Designing a minibinder for an actinomycete VOC domain protein

The target is a VOC domain-containing protein from Actinomycetes, and this sequence may be just one domain of it: MSDEAPSYLGLAPYLYYTDATEAVEWLTRVFGFREKVRYVDAAGEVFQATVLAGTAEIQLTAVDEGYWEAKGVDGPVGQLNVVYVDDVDTQYERVKEAVGETVEVTTPQDQPYGARLFTVQDIGGNSWAFWQRVSDTVDLPVGWQEIRAEDDS

The binder is a 65-residue miniprotein that starts as: GPFDPEFKVHASIREARKALPNVKSFSPGERQAAYKKFYAIFRERIKSEDNFQLADKILRIFLKV

Co-folded model of the target and the binder:
């Protein structure tokens, strides 16, 4: 029986930046993430670091500017990260104050799937959505269904 | 925390860039000599074939060879 399967202890994405020292500074200043650890080269520049969004670990790695071309993409190209927050409007004010007009930050808006969110792009081509649940209502296209997994006890 | 599976690629390229601060002024012959040198270093250092091929691509892009 599968009752002895291992427990998962967490999931941590890797994000890639050409200047990881700057990325640690940016993510901690702009998003309020906490730095957990950094690894630096002989010149003191960050090579790898871990920052925390609440309890979630995010691994940051310095890559060469040619990394994306070597992967066959017109880079830098990152990923979308969703950060669940208890107060998206307060987070928006923090982010907007920190970046001013240097990057585009969308205004928080309620979505048809019950979230209030805003988006911002970081210095490494990653997109971030700060996401607050404000309703259990989900407006779906005609004919689409929400099917939830059963919770066995 | 855990280092990513491509750690040796990124560390090797960073070391090569720091060893070659004047690469923008290199002649084509100097770029080829640098490529040959670091290709050999990467071949010994990076055991994974996929990672070696990634490092080789980045090295070629960096040195314009």
């Amino acid at each position: 029986m599968s009752d002895e399967a291992p427990s998962y202890l967490g999931l941590a994405p890797y994000l890639y930046y050409t200047d990881a020292t700057e990325a640690v500074e940016w993510l901690t200043r702009v998003f309020g993430f906490r730095e957990k650890v950094r690894y630096v080269d002989a010149a003191g520049e960050v090579f790898q670091a871990t920052v925390l969004a609440g309890t979630a670990e995010i691994q940051l790695t310095a890559v060469d500017e040619g990394y994306w071309e070597a992967k066959g993409v017109d880079g830098p190209v990152g990923q979308l990260n969703v950060v669940y927050v208890d107060d998206v409007d307060t987070q928006y004010e923090r982010v907007k104050e920190a970046v001013g007009e240097t990057v585009e930050v969308t205004t928080p808006q309620d979505q048809p799937y019950g979230a209030r969110l805003f988006t911002v792009q970081d210095i490494g081509g990653n997109s971030w959505a700060f996401w607050q649940r404000v309703s259990d209502t989900v407006d779906l296209p005609v004919g689409w269904q929400e099917i939830r997994a059963e919770d066995d006890s | 925390g855990p280092f990513d599976p491509e750690f040796k690629v990124h560390a090797s390229i960073r070391e090569a860039r720091k060893a070659l601060p004047n690469v923008k002024s290199f002649s084509p012959g100097e770029r080829q000599a640098a490529y040959k040198k670091f290709y050999a270093i990467f071949r010994e250092r990076i055991k994974s074939e996929d990672n070696f091929q990634l490092a080789d691509k980045i090295l070629r892009i960096f040195l314009k060879v």

The site on the target spans strands bearing Tyr14, Tyr39, Asp41, Phe47 and Gln48, a loop from Val63 to Glu65, and a helical stretch from Gly66 to Lys71. The binder meets it with its N-terminal loop and its first and third helices. All structures and outcomes here are computed, not measured, so real binding may differ. Each candidate is built on the baseline, the best design so far, and compared with it.

What does D4N do in the binder's N-terminal loop? It is expected to make a much weaker binder. Asp4 rests against the target's Tyr14 and shares a backbone hydrogen bond with it, while the Asn version cannot be placed reliably. The old contacts do not explain why removing the charge costs so much.

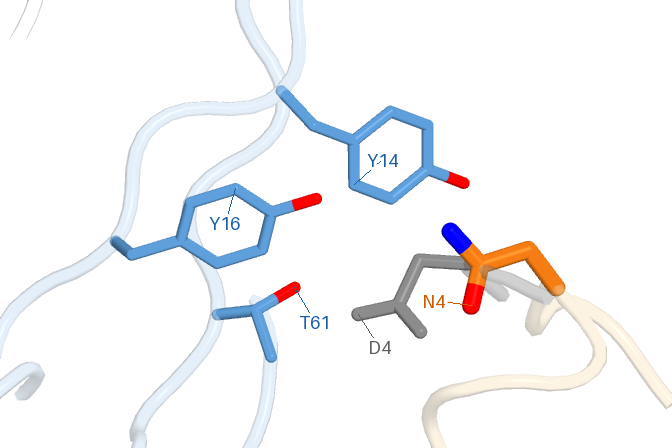
D4N overlaid on the earlier pose near target Tyr14, Tyr16 and Thr61, with the old side chain gray, the new one orange and target residues blue. Throughout, dashed lines are the polar contacts of just the one model drawn; the text follows the consensus of the predictions, so the two can differ.

How does H10N fare in the first helix? Predicted binding is about the same, so the baseline stays. His10 lies against the target's Thr61, Val63 and Tyr67. The smaller Asn keeps Val63 and picks up Phe47, while the binder's Glu6 settles against Tyr67, which may even out the trade.

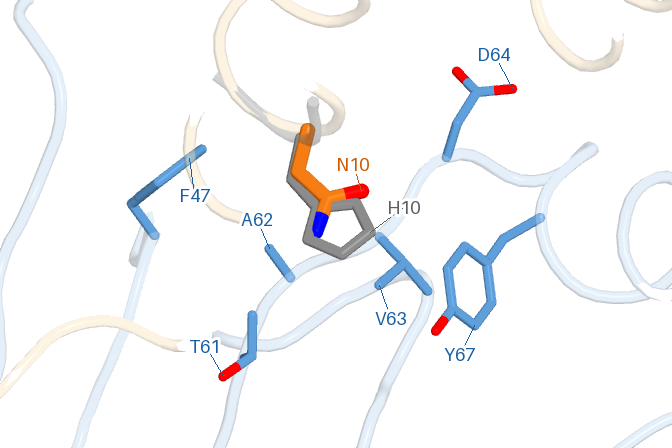
H10N with target Phe47, Thr61, Val63 and Tyr67.

What about P2I, near the tip of the loop? No real change is predicted, and the mutation is not kept. Pro2 has backbone hydrogen bonds with the target's Tyr14 and Gln48. Ile retains the Gln48 bond and exchanges the other for nonpolar contact with the target's Tyr39.

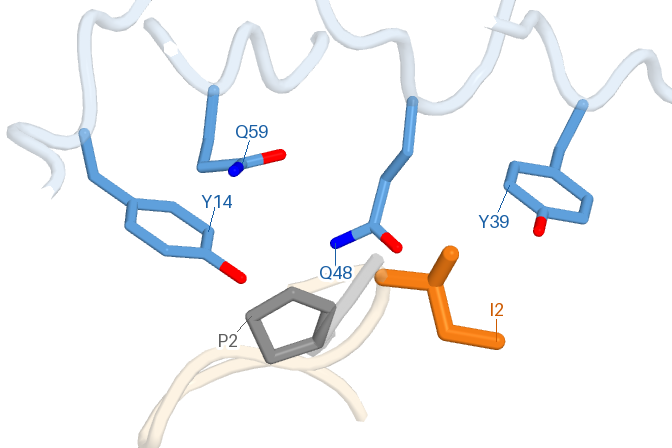
P2I with target Tyr14, Tyr39, Gln48 and Gln59.

And H10S, back in the first helix? This is a large predicted loss, with no dependable binding pose. Since Asn is tolerated here, the ring of His10 seems dispensable, but Ser may be too short to fill the space beside the target's Val63.

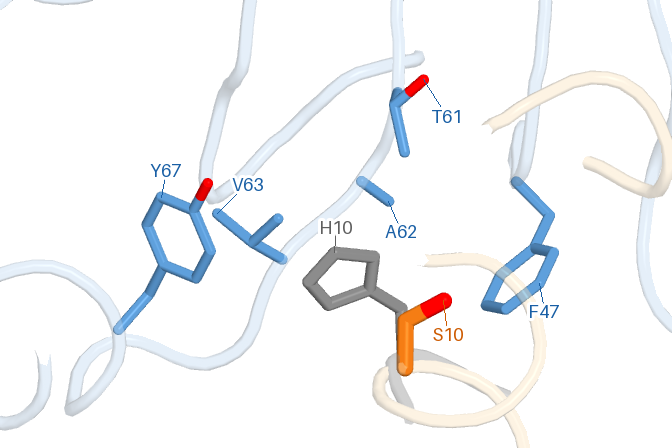
H10S with target Phe47, Thr61, Val63 and Tyr67.

What happens with F3L/D4F/E6M, all in the loop? The candidate is expected to be a weaker binder, and its placement is uncertain. Originally Phe3 lies on the target's Tyr39 and Gln48, Asp4 on Tyr14, and Glu6 bonds to Tyr67 and Lys71. Replacing both acids with nonpolar groups could matter, but the three effects cannot be separated.

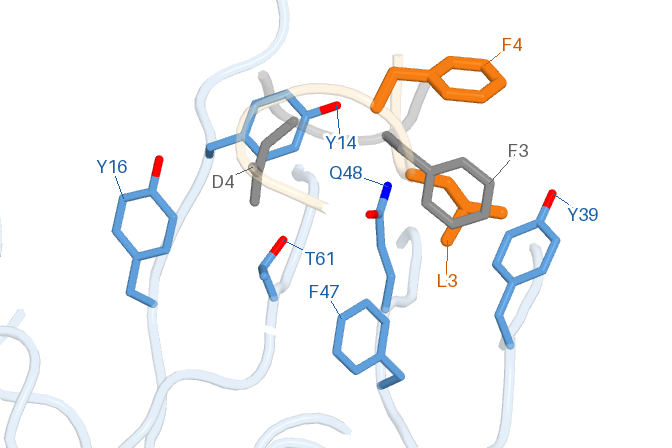
D4F and F3L overlaid on the earlier pose, with target Tyr14, Tyr39 and Gln48.

How does K18Y play out, farther along the first helix? It is expected to help, and it enters the baseline. Lys18 forms a salt bridge with the target's Asp41. Tyr hydrogen-bonds to that same acid and also leans on it and on Ala43, although the binder's His10 slips off Thr61. The ring probably adds buried surface while its hydroxyl preserves a polar link.

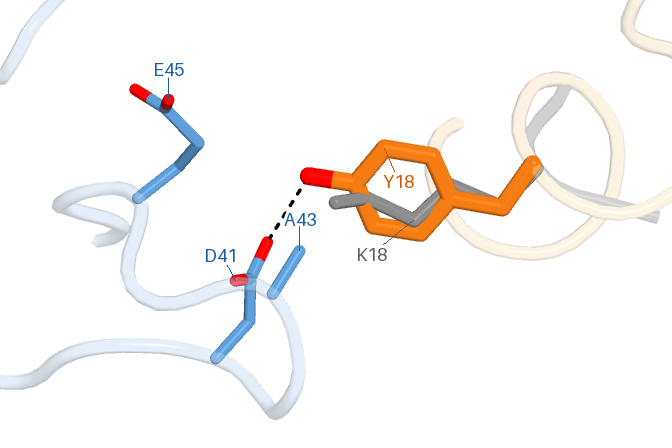
K18Y with target Asp41, Ala43 and Glu45.

What comes of R14H, one helical turn earlier? The result is a predicted loss. Arg14 forms a salt bridge with the target's Asp41, hydrogen-bonds to the Val46 backbone and lies along Phe47. His still touches Phe47 and hydrogen-bonds to Asp41, but the salt bridge and Val46 bond go, as does the binder's Tyr18 contact with Asp41. Arginine's reach and charge both appear useful.

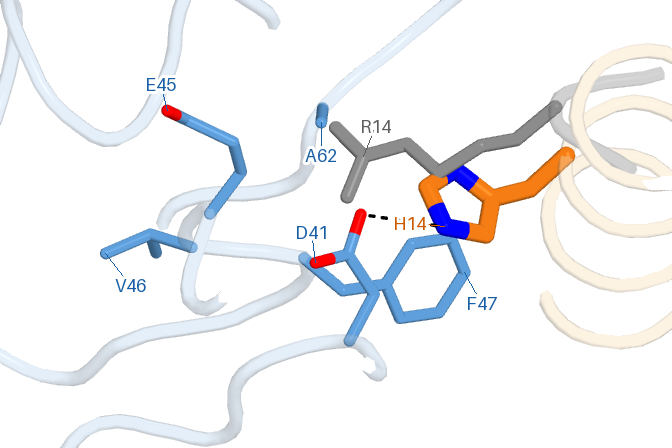
R14H with target Asp41, Val46 and Phe47.

What does an aromatic ring do in the loop, with P2F? Binding is expected to hold level, leaving the baseline unchanged. Phe gives up Pro2's backbone hydrogen bonds with the target's Tyr14 and Gln48, and rests on Tyr39 and Gln48 instead. As with Ile, added packing seems to offset lost bonding.

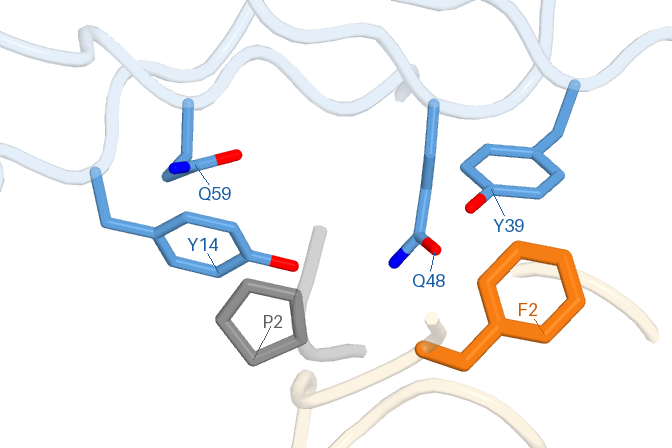
P2F with target Tyr14, Tyr39 and Gln48.

And the same ring later in the loop, with E6F? It is expected to hurt. Glu6 hydrogen-bonds to the target's Tyr67 and pairs with the positive charge of Lys71. Phe does neither and only grazes Tyr16, while the binder's Leu54 loses touch with Lys71. This spot apparently suits an acid better.

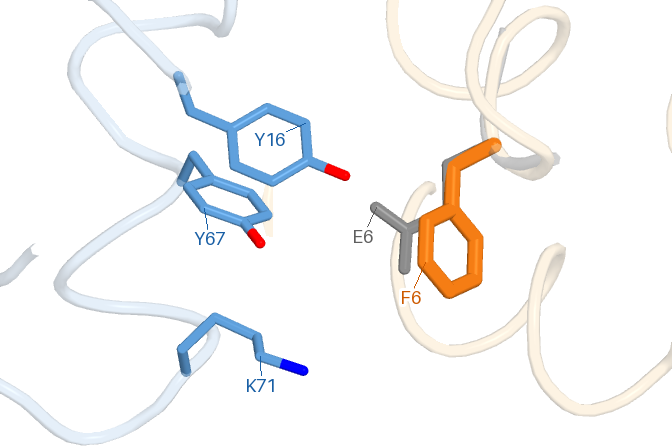
E6F with target Tyr16, Tyr67 and Lys71.

How does E6N/R17K/L54Y do, spanning the loop and the first and third helices? A weaker binder is predicted. Asn6 holds no lasting contact, forfeiting the bonds to the target's Tyr67 and Lys71. Lys17 keeps arginine's salt bridges with Asp64 and Glu65, and Tyr54 sits on Tyr67 where Leu met Lys71. Losing Glu6 is a plausible cause, given E6F, but it is not isolated here.

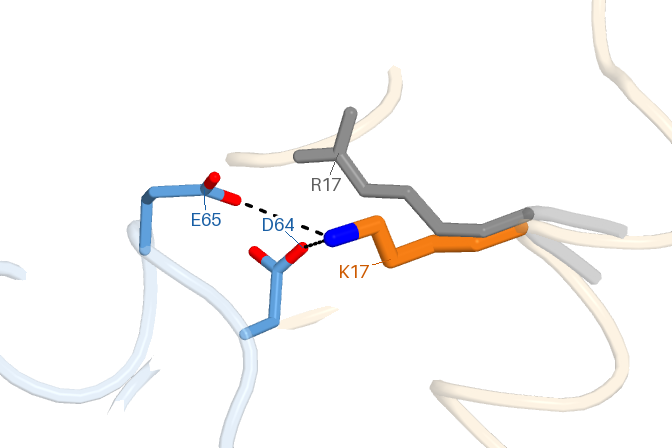
R17K with target Asp64 and Glu65.

What is the effect of F3Y/H10V/R17Y? It is a large predicted loss, and the binder finds no convincing position. The mutations alter Phe3 beside the target's Tyr39 and Gln48, put a short branched residue where His10 meets Phe47, Val63 and Tyr67, and remove Arg17's salt bridges with Asp64 and Glu65. Any of these could contribute.

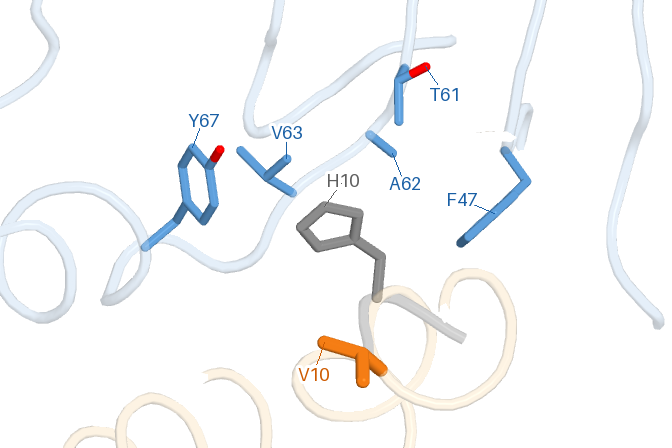
H10V overlaid on the earlier pose, with target Phe47, Val63 and Tyr67.

What about F3E/D4N/I58L, in the loop and third helix? This candidate is expected to be a stronger binder and becomes the baseline. Glu3 only brushes the target's Tyr14 and Gln48, giving up the packing of Phe3. Asn4 keeps aspartate's contacts with Tyr14 and adds a hydrogen bond to Thr61. Leu58 stays on Asp64 and Ala70 but trades Tyr67 for Gly66, and the binder's His10 gains a bond to the Asp64 backbone.

No single mutation can take the credit. Since D4N alone was a large predicted loss, its effect seems to depend on the surrounding sequence, perhaps because Glu3 restores a negative charge next door.

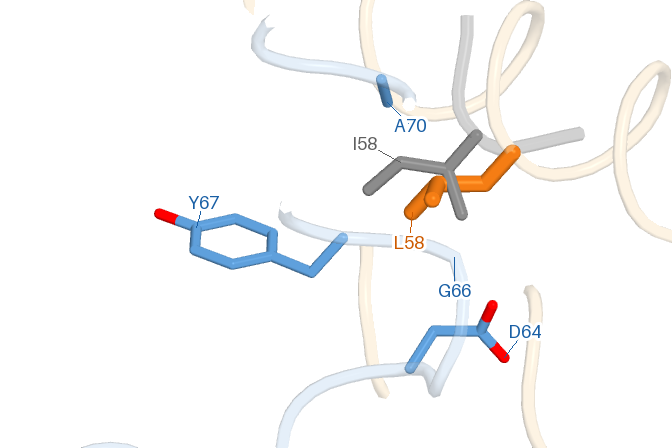
I58L with target Asp64, Gly66, Tyr67 and Ala70.

How does H10N behave on this baseline? It now gives a predicted gain and is carried forward. Asn10 keeps histidine's contacts with the target's Phe47 and Val63 but drops Tyr67 and the Asp64 backbone bond. Meanwhile the binder's Asn4 swaps its Thr61 hydrogen bond for a backbone bond with Gln48, and Arg17 settles against Asp64. The same mutation was neutral earlier, so the benefit may come from how neighboring residues adjust.

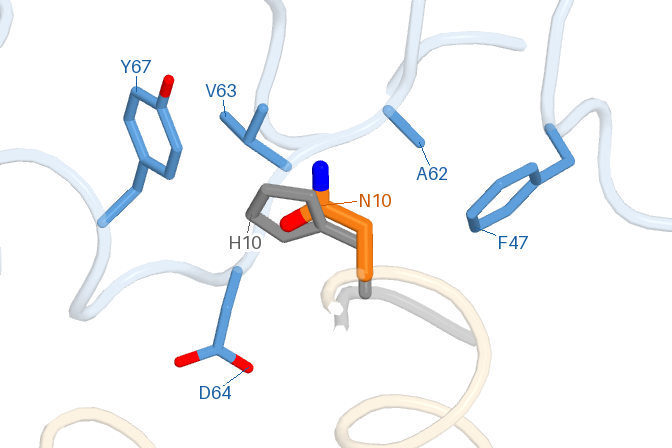
H10N with target Phe47, Val63, Asp64 and Tyr67.

What does P2K/E6R/R17A bring? Much weaker binding is expected, with no trustworthy pose. Lys replaces Pro2 beside the target's Tyr14 and Gln59, Arg6 puts a positive charge where Glu paired with Lys71, and Ala17 cannot form salt bridges with Asp64 and Glu65. Spoiled charge pairing is a likely reason, though each mutation's share is unknown.

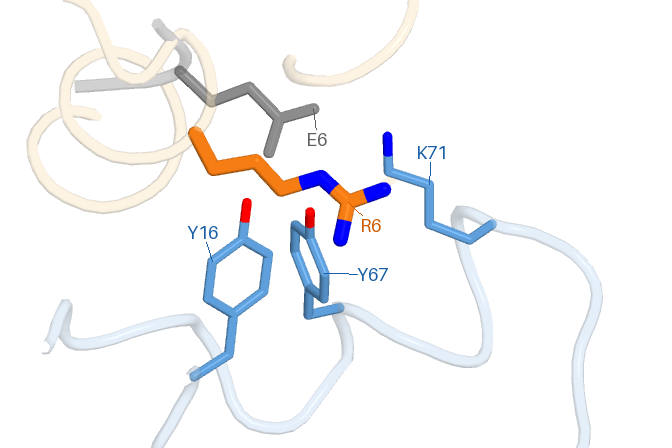
E6R overlaid on the earlier pose, with target Tyr16, Tyr67 and Lys71.

How does R14F fare in the first helix? It is expected to hurt badly. Phe keeps the target's Phe47 and reaches Ala62, Val63 and Asp64, but cannot make arginine's bonds to Asp41 and Val46. The binder's loop also loses links to the target's Tyr39, Gln48 and Gln59. Together with R14H, this suggests that packing is a poor substitute for these polar bonds.

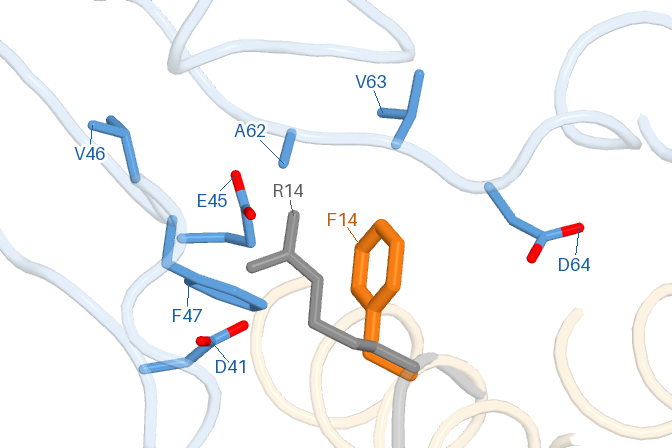
R14F with target Asp41, Val46, Phe47, Val63 and Asp64.

What about Y39R, in the binder's own second helix? The prediction is essentially unchanged, and the mutation is not adopted. Neither Tyr nor Arg here makes sustained contact with the target, which probably explains the indifference, even though the binder's Arg17 packs less closely on the target's Asp64.

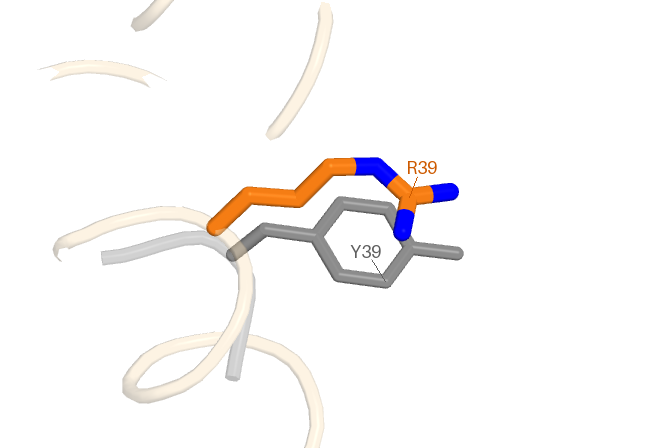
Y39R in the binder, with no target residue close enough to draw.

What follows from E3L/F7Y/L58F? The candidate is expected to be a far weaker binder. Leu3 skims the target as lightly as Glu did, and Tyr7 sits on its Phe47 as Phe did. Phe58 keeps Asp64 and Ala70 but loses Gly66, and the binder's Asn10 leaves Val63. These modest shifts do not account well for so large a drop, or single out a mutation.

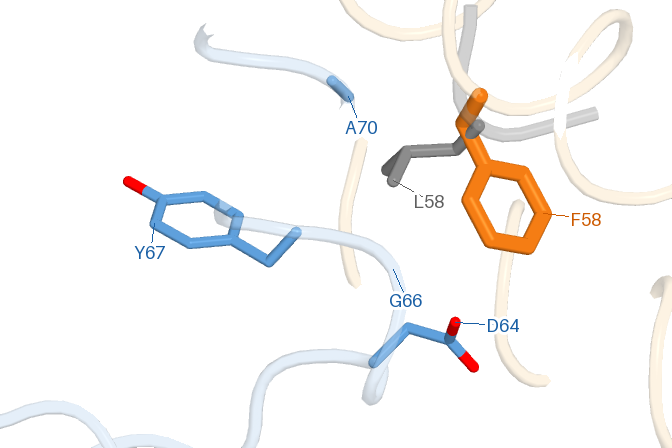
L58F with target Asp64, Gly66, Tyr67 and Ala70.

And L58R on its own, in the third helix? It brings a large predicted loss. Arg gains a salt bridge with the target's Asp64 and lies on Tyr67 and Ala70, but loses leucine's contact with Gly66. The binder's Glu6 also parts from Tyr67, and Asn10 from Val63. A larger side chain here may unsettle the neighboring contacts, which would fit the Phe58 candidate too.

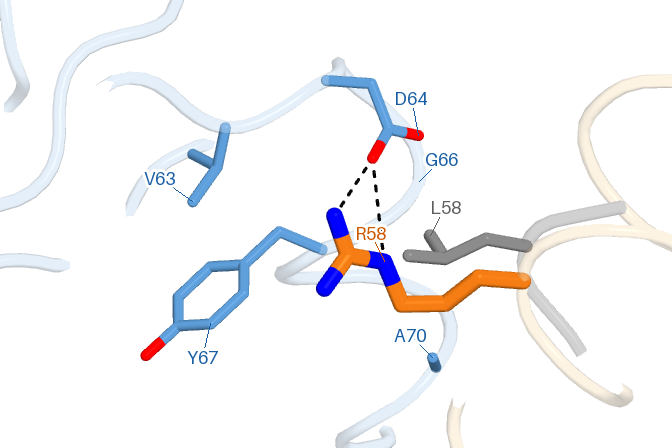
L58R with target Asp64, Gly66, Tyr67 and Ala70.

What does N4D do, restoring the loop's original residue? It is expected to hurt greatly, and the pose becomes uncertain. Asn4 has backbone hydrogen bonds with the target's Tyr14 and Gln48 and nestles against Tyr14 and Thr61. Asp may be unwelcome now that the binder's Glu3 is adjacent, which would explain why the preference here has reversed.

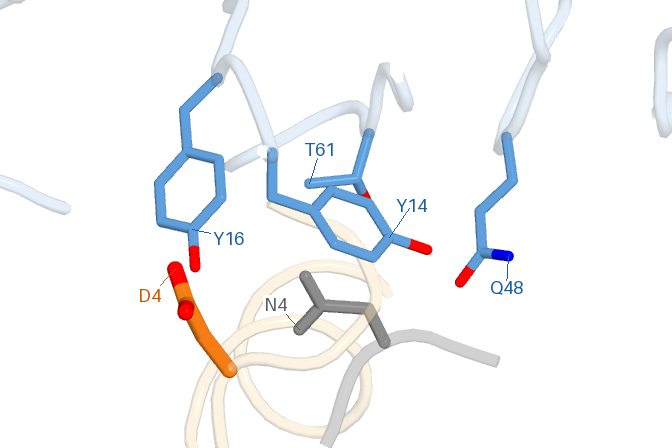
N4D overlaid on the earlier pose, with target Tyr14, Gln48 and Thr61.

The best design overall carries F3E/D4N/H10N/K18Y/I58L. It has a confidently modelled interface and is expected to be a much stronger binder than the start: GPENPEFKVNASIREARYALPNVKSFSPGERQAAYKKFYAIFRERIKSEDNFQLADKLLRIFLKV

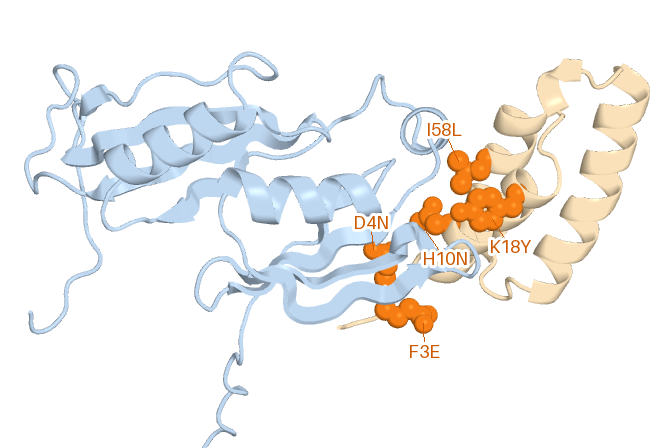
The final complex, with the target pale blue, the binder pale orange and side chains that differ from the start as orange spheres.

So what does this target want from a binder? In the first helix, the predictions favor Arg14 and Tyr18 around the target's Asp41, and a positive residue at binder position 17 facing Asp64 and Glu65. The binder's Phe7 and a medium-sized polar Asn10 cover the target's Phe47. In the loop, they favor Glu6 against the target's Tyr67 and Lys71, and Asn4 against Tyr14 when accompanied by Glu3 and Leu58. That leucine, with the binder's Leu54 and Ile61, gives a nonpolar face to the target helix around Ala70.

Binder positions 2 and 39 tolerate the single mutations tried. The predictions argue against replacing Arg14 with a ring, removing the acid at 6, shrinking position 10 to Ser, or putting Arg at 58. Positions 3 and 4 are best chosen together, since the leading designs carry an acid at one or the other, never both.